Researcher: The target is a DUF302 domain-containing protein from a Bdellovibrionales bacterium, possibly just one domain of it: MKLLLTLLVAGMFNAPTAWSAAGLVSVASQNDVQRTVDLLKQKAKTFGFEVVLVLDNASKTKDKKHGKLLLLDNPKHEWPLLSKSDTIGVDLPLKVLTFADKEGQVWMTYMDPRSIAARHNVSDSDEAEKLADALSSLTLVAATGKRQN

The starting design is a 93-residue minibinder: STKELAEKLVRMLKEAIKNGQEKNEAVKNQVLKAIMEVHASLFDDYEEAGGDDKEQEKLLDLVLMMNRAYLNVNVDGDFKKALKIAEEVLAAV

Folding the sequences together gives this model.
Amino acid sequence: MKLLLTLLVAGMFNAPTAWSAAGLVSVASQNDVQRTVDLLKQKAKTFGFEVVLVLDNASKTKDKKHGKLLLLDNPKHEWPLLSKSDTIGVDLPLKVLTFADKEGQVWMTYMDPRSIAARHNVSDSDEAEKLADALSSLTLVAATGKRQN
Amino acid sequence: STKELAEKLVRMLKEAIKNGQEKNEAVKNQVLKAIMEVHASLFDDYEEAGGDDKEQEKLLDLVLMMNRAYLNVNVDGDFKKALKIAEEVLAAV
């Protein structure tokens, strides 16, 4: 009896599978879309981000609750990257898409800032690593955070 | 407590390394879950330390260190680097 069934489900559920499709990172959220986005907005400044814009992203279900795109600015680490590349601005500010899949699992998806920098031939950049760490930590907080009443 | 969670994570990483389990997906997932628990607990401590700027700065640094431990395991399969980070965090809490 012991909850062995729970361990099987938990063991498979929780692989925060970095989908490595061209540098995309996907994080499974334990919260619904609105709560996940609210946590991203509430905690963004803690990790050095400002929320520039929130866009509703239509999904296959046409329910805007299934997808929201956040644009996140971090001038401290983005401006040095902009100074090193004429083209990297096409991929900035950073973006996090939050959506529910067909089975109701909520995901956050973003392009790894290290992959962005590499695509624009910015050699190993502390700024890109700091952006990646901050964005990964922000999305983990949003994925696991309890309501802040 | 954060200390108890960090102690558990350190033991789990040491055991996985000793038993050569770095490529075992079930063990990797258990380690990742334990890292996420420490990370979440540190962030809760960070928010509870409001009004103490030095303590908040220290705790946020620890949150970011645990995120690096997460990436070392999840992306690189490097349990030894994650252990070093977990031991540093445990010593600080």

What is the site like?

Modeller: The target offers helical hydrophobic residues, including Phe47, Leu140 and Val141, and strands carrying Ala18, Trp19, Val25 and Val27. Its polar groups include Arg114, Asp133, Ser136 and Ser137. Every structure and binding outcome here is computed, not measured. The starting design has no reliable placement on the target.

Researcher: The first round is E47D, in the binder's second helix, with no dependable contacts to go on. Does the modelled hold change?

Modeller: Yes, it is predicted to weaken. Aspartate keeps the charge on a shorter side chain, but without a settled pose the cause is unclear.

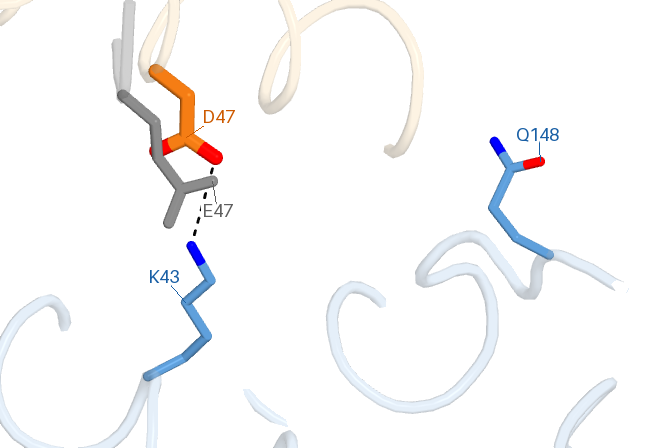
E47D near target Lys43 and Gln148, with the old side chain gray, the new one orange and target residues blue. These views use one predicted model apiece and draw its polar contacts as dashes; the text follows the consensus of the predictions, so the two can differ.

Researcher: Characterise L32V+E47V, at two second-helix positions without established contacts.

Modeller: Predicted binding is impaired, and placement stays uncertain. Valine is less comfortable in helices than either original residue, which may contribute.

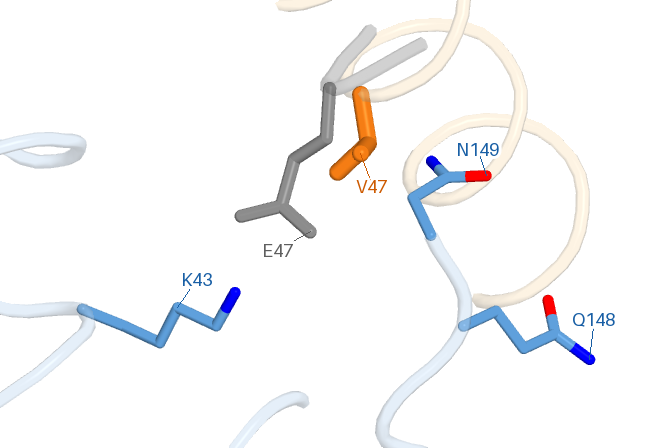
E47V with target Lys43, Gln148 and Asn149.

Researcher: Does F43N improve affinity? Binder Phe43, in the same helix, has no known partner yet.

Modeller: No, computed affinity drops. A large hydrophobic ring becomes a small polar amide, with no trustworthy pose to show what that disrupts.

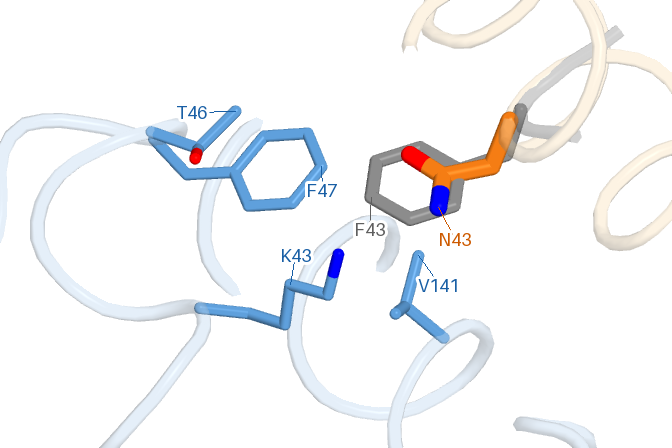
F43N with target Lys43, Thr46, Phe47 and Val141.

Researcher: With F43L+Y70H, is the hold any different? Binder Tyr70, in the third helix, also lacks defined contacts.

Modeller: Yes, the prediction is a looser hold. Both side chains shrink, the binder remains unplaced, and this pair cannot tell us which edit is responsible.

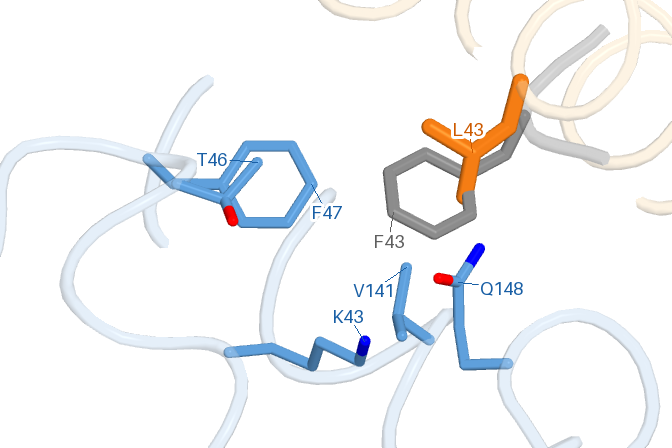
F43L, from the paired edit, with target Lys43, Thr46, Phe47 and Val141.

Researcher: What is the outcome of F43L alone?

Modeller: Impaired binding in the prediction, again without a clear pose. Both asparagine and leucine fall short, so the position may need phenylalanine's size or flat ring.

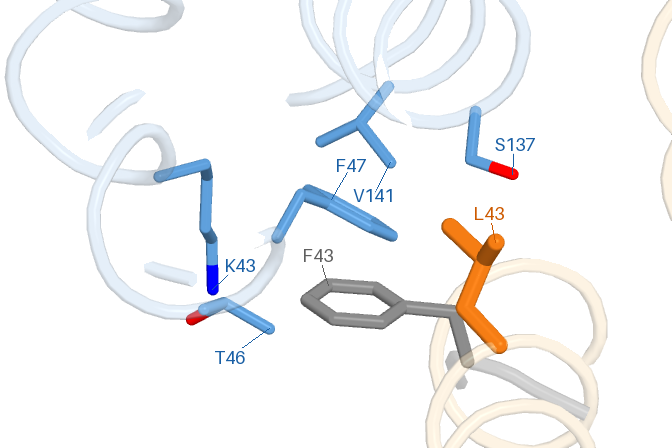
F43L with target Thr46, Phe47, Ser137 and Val141.

Researcher: Does H39N raise affinity? Binder His39 is a helical turn earlier, its contacts likewise unresolved.

Modeller: No, expected affinity falls. Asparagine can still hydrogen-bond but is smaller, and no dependable geometry explains the loss. The starting design remains the incumbent.

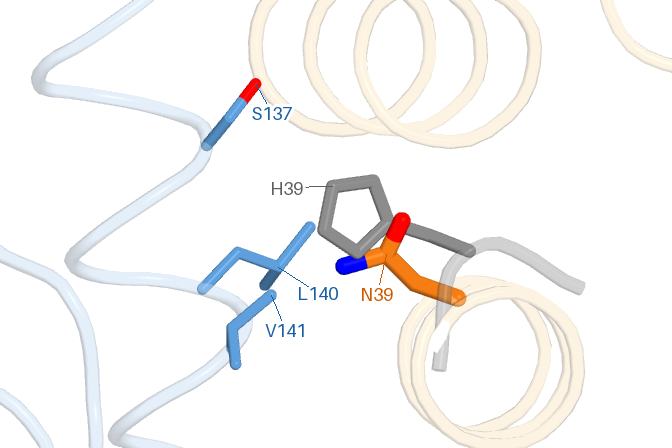
H39N with target Ser137, Leu140 and Val141.

Researcher: If we swap in Y70F, at that unplaced third-helix tyrosine, does the hold change?

Modeller: Yes, it is predicted to be far stronger, and this becomes the incumbent. Binder Phe70 now nestles against target Ala18, Val27 and Leu140. Only a hydroxyl is removed, so this nonpolar patch probably welcomes the ring but penalises burying a polar group. That would also fit histidine's earlier showing, though F43L confounds it.

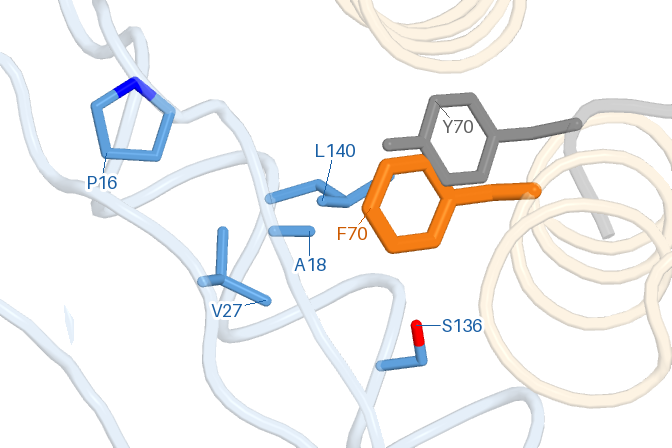
Y70F with target Ala18, Val27, Ser136 and Leu140.

Researcher: Characterise D61S+N74V, both in the third helix. Binder Asp61 has no lasting target contact, while Asn74 lies against target Ala18 and Trp19 and hydrogen-bonds to the latter's backbone.

Modeller: Predicted binding improves, and both edits carry forward. Binder Val74 loses the hydrogen bond but keeps both packing partners, while Ser61 stays clear of the target. Valine plausibly suits those hydrophobic neighbours better, though neither edit is assessed alone.

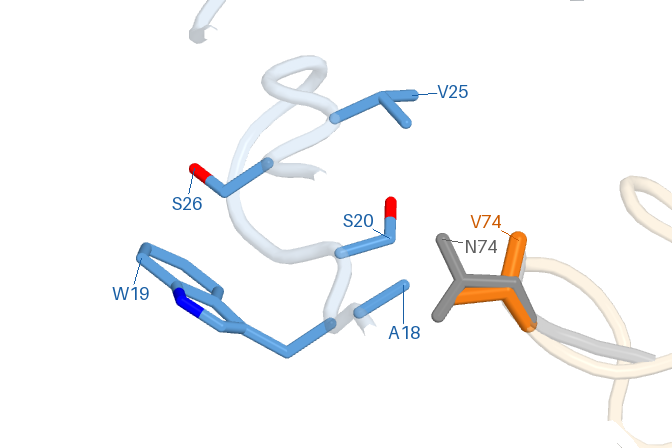
N74V with target Ala18, Trp19, Ser20 and Val25.

Researcher: Does N67G improve affinity? Binder Asn67, in the third helix, touches target Asp133, Ser136 and Ser137, hydrogen-bonding to Ser136 and to the backbones of the other two.

Modeller: Yes, computed affinity rises greatly, giving a new incumbent. Binder Gly67 makes a backbone hydrogen bond to target Ser136. Elsewhere, binder Leu60 reaches target Phe47, the backbone of binder Val63 bonds to target Ser137, and binder Arg68 meets target Asp133. Asparagine was probably propping the helices apart despite its hydrogen bonds. Glycine usually destabilises a helix, but here it seems to allow a closer fit.

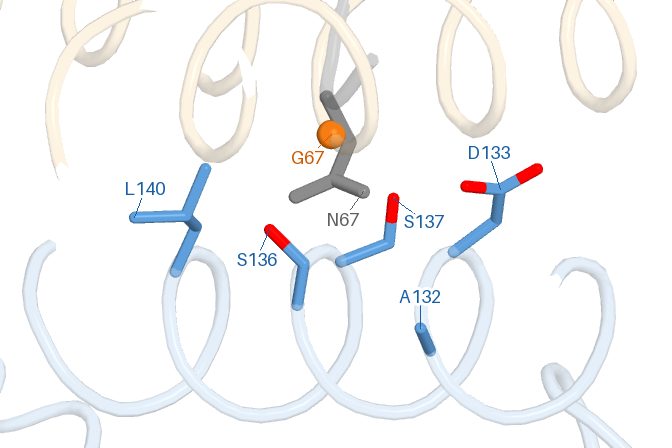
N67G with target Asp133, Ser136, Ser137 and Leu140.

Researcher: Does K33A+V63I alter the hold? Binder Lys33, in the second helix, bonds to the backbone of target Phe13. Binder Val63 rests on target Phe47, besides its bond to Ser137.

Modeller: Not really; the modelled hold is about the same, so the incumbent stays. Binder Ala33 only grazes target Thr17, and Ile63 keeps valine's contacts. The lysine's bond appears dispensable, unless the edits offset each other.

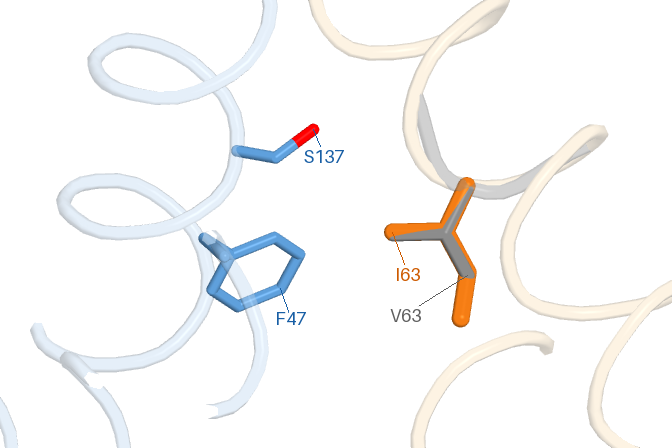
V63I with target Phe47 and Ser137.

Researcher: Characterise L64Q. Binder Leu64, in the third helix, sits against target Phe47 and Ala134.

Modeller: Predicted binding is essentially unchanged, and leucine stays. Glutamine loses target Ala134 but retains Phe47, perhaps because its methylene groups supply enough packing.

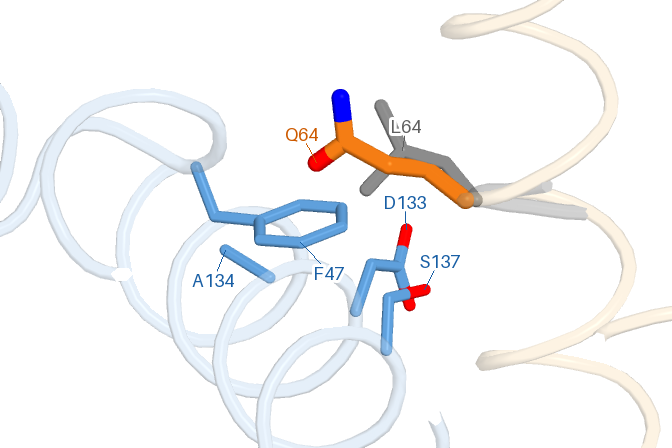
L64Q with target Phe47, Asp133, Ala134 and Ser137.

Researcher: Does K33M+E47T raise affinity? Binder Lys33 has that backbone bond, and binder Glu47 now forms a salt bridge with target Lys43.

Modeller: No, expected affinity is about level, and neither edit is kept. Binder Met33 lies against target Met12 and Thr17, while Thr47 has no persistent partner. New packing might compensate for the lost polar contacts, or those may matter little.

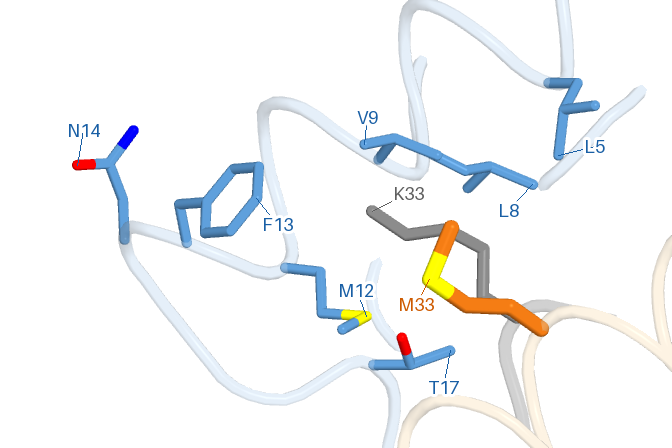
K33M with target Met12, Phe13, Asn14 and Thr17.

Researcher: With N29Q+N72L, is the hold different? Binder Asn29, in the second helix, touches target Pro16 and bonds to the backbones of Ala15 and Thr17. Binder Asn72, in the third, has no regular contact.

Modeller: Not appreciably, by prediction, so the incumbent stands. Binder Gln29 keeps target Pro16 and bonds to the Thr17 and Ala18 backbones. Binder Leu72 finds no steady partner, and Leu71 loses target Arg114. The longer amide seems simply to exchange one backbone partner for another.

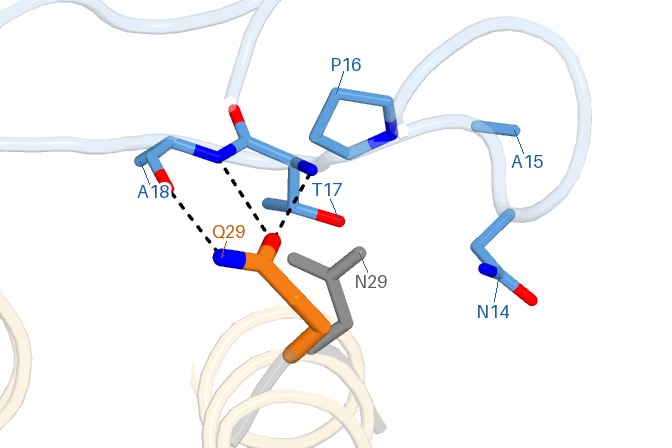
N29Q with target Ala15, Pro16, Thr17 and Ala18.

Researcher: What is the outcome of N29A, at that same loop-contacting asparagine?

Modeller: Computed binding is much the same, and the edit is not adopted. Alanine merely brushes target Thr17. The lost hydrogen bonds apparently add little, perhaps because water serves that loop equally well.

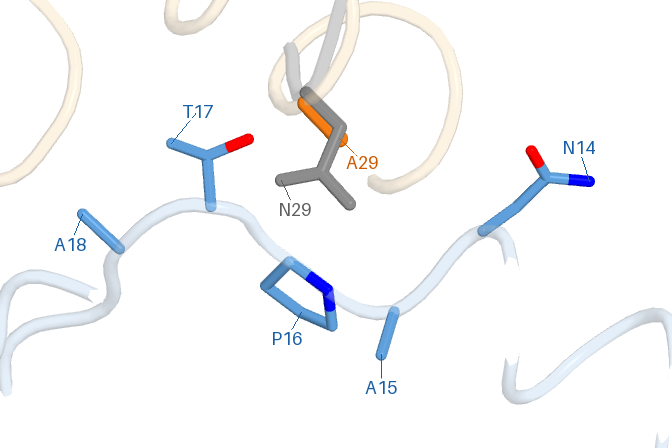
N29A with target Ala15, Pro16, Thr17 and Ala18.

Researcher: Does L32F improve affinity? Binder Leu32 now leans on target Thr17.

Modeller: No, predicted affinity is roughly steady, so leucine remains. The ring contacts target Ala18 instead, apparently an even trade.

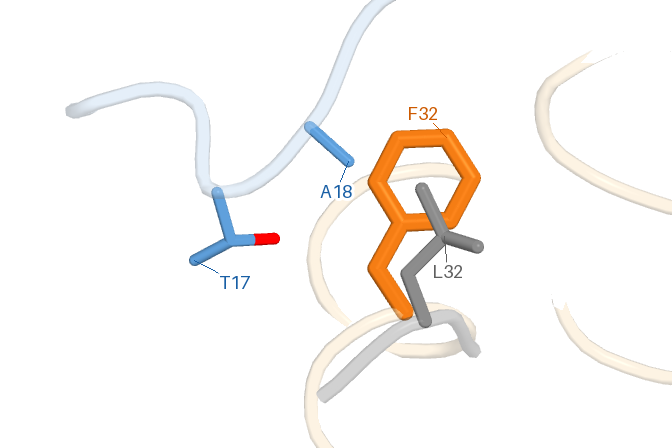
L32F with target Thr17 and Ala18.

Researcher: Does N29E+L32M change the hold? Both original binder residues engage the target loop around Thr17, as before.

Modeller: Not really; the modelled hold is similar, and the incumbent stays. Binder Glu29 touches target Pro16 and Thr17, bonding to the threonine's backbone and side chain. Binder Met32 spans target Thr17 and Ala18, but binder Phe70 loses target Val27. That loss may cancel any gain, though this loop seems indifferent to every variant tried.

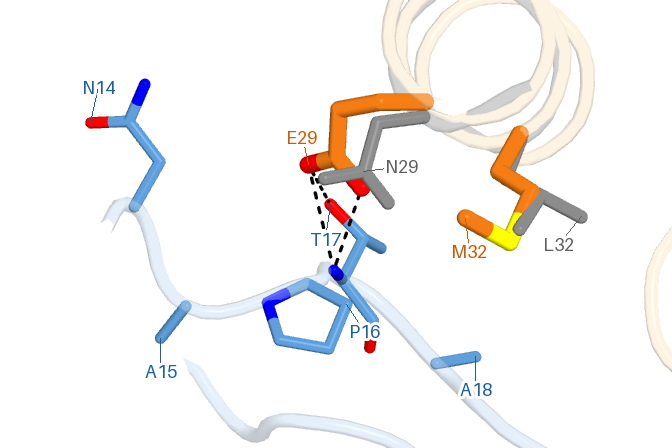
N29E+L32M with target Ala15, Pro16, Thr17 and Ala18.

Researcher: Which design is best overall?

Modeller: The one carrying D61S+N67G+Y70F+N74V, with a confidently modelled interface and far better predicted binding than the start: STKELAEKLVRMLKEAIKNGQEKNEAVKNQVLKAIMEVHASLFDDYEEAGGDDKEQEKLLSLVLMMGRAFLNVVVDGDFKKALKIAEEVLAAV

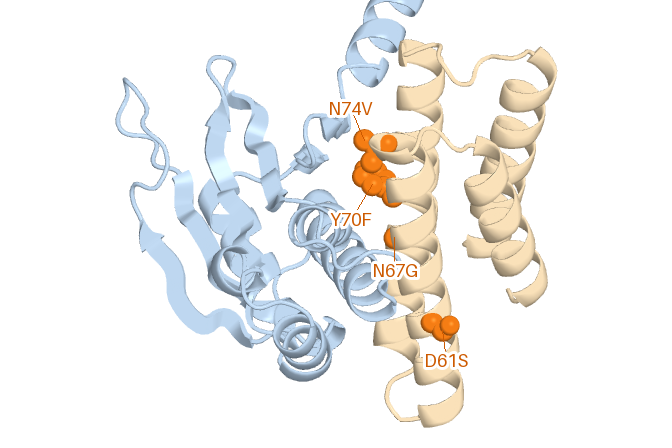
The final complex, with the target pale blue, the binder pale orange and side chains that differ from the start as orange spheres.

Researcher: What does this target want from a binder?

Modeller: The predictions favor a closely seated helix with hydrophobic anchors. The clearest preferences are glycine at binder position 67, opposite target Ser136, and phenylalanine at 70, against target Ala18, Val27 and Leu140. Valine at binder 74 suits target Ala18 and Trp19, though its gain comes paired with D61S.

Around target Phe47, the modelled complex gathers binder Phe43, Leu60, Val63 and Leu64, while binder His39 bonds to target Ser137. Phe43 and His39 look worth keeping, although their replacements were judged before any pose was settled. Binder Arg68 pairs with target Glu129 and Asp133, and binder Asp76 with target Arg114, but no edit tests those salt bridges.

Binder positions 29, 32, 33, 63 and 64 tolerate the substitutions tried. Evidence at 47 is mixed: aspartate fares worse early, while threonine is tolerated later alongside K33M. The predictions argue against a polar ring at 70, a side chain like asparagine at 67, a smaller residue at 43, and assuming that more hydrogen bonds mean tighter binding.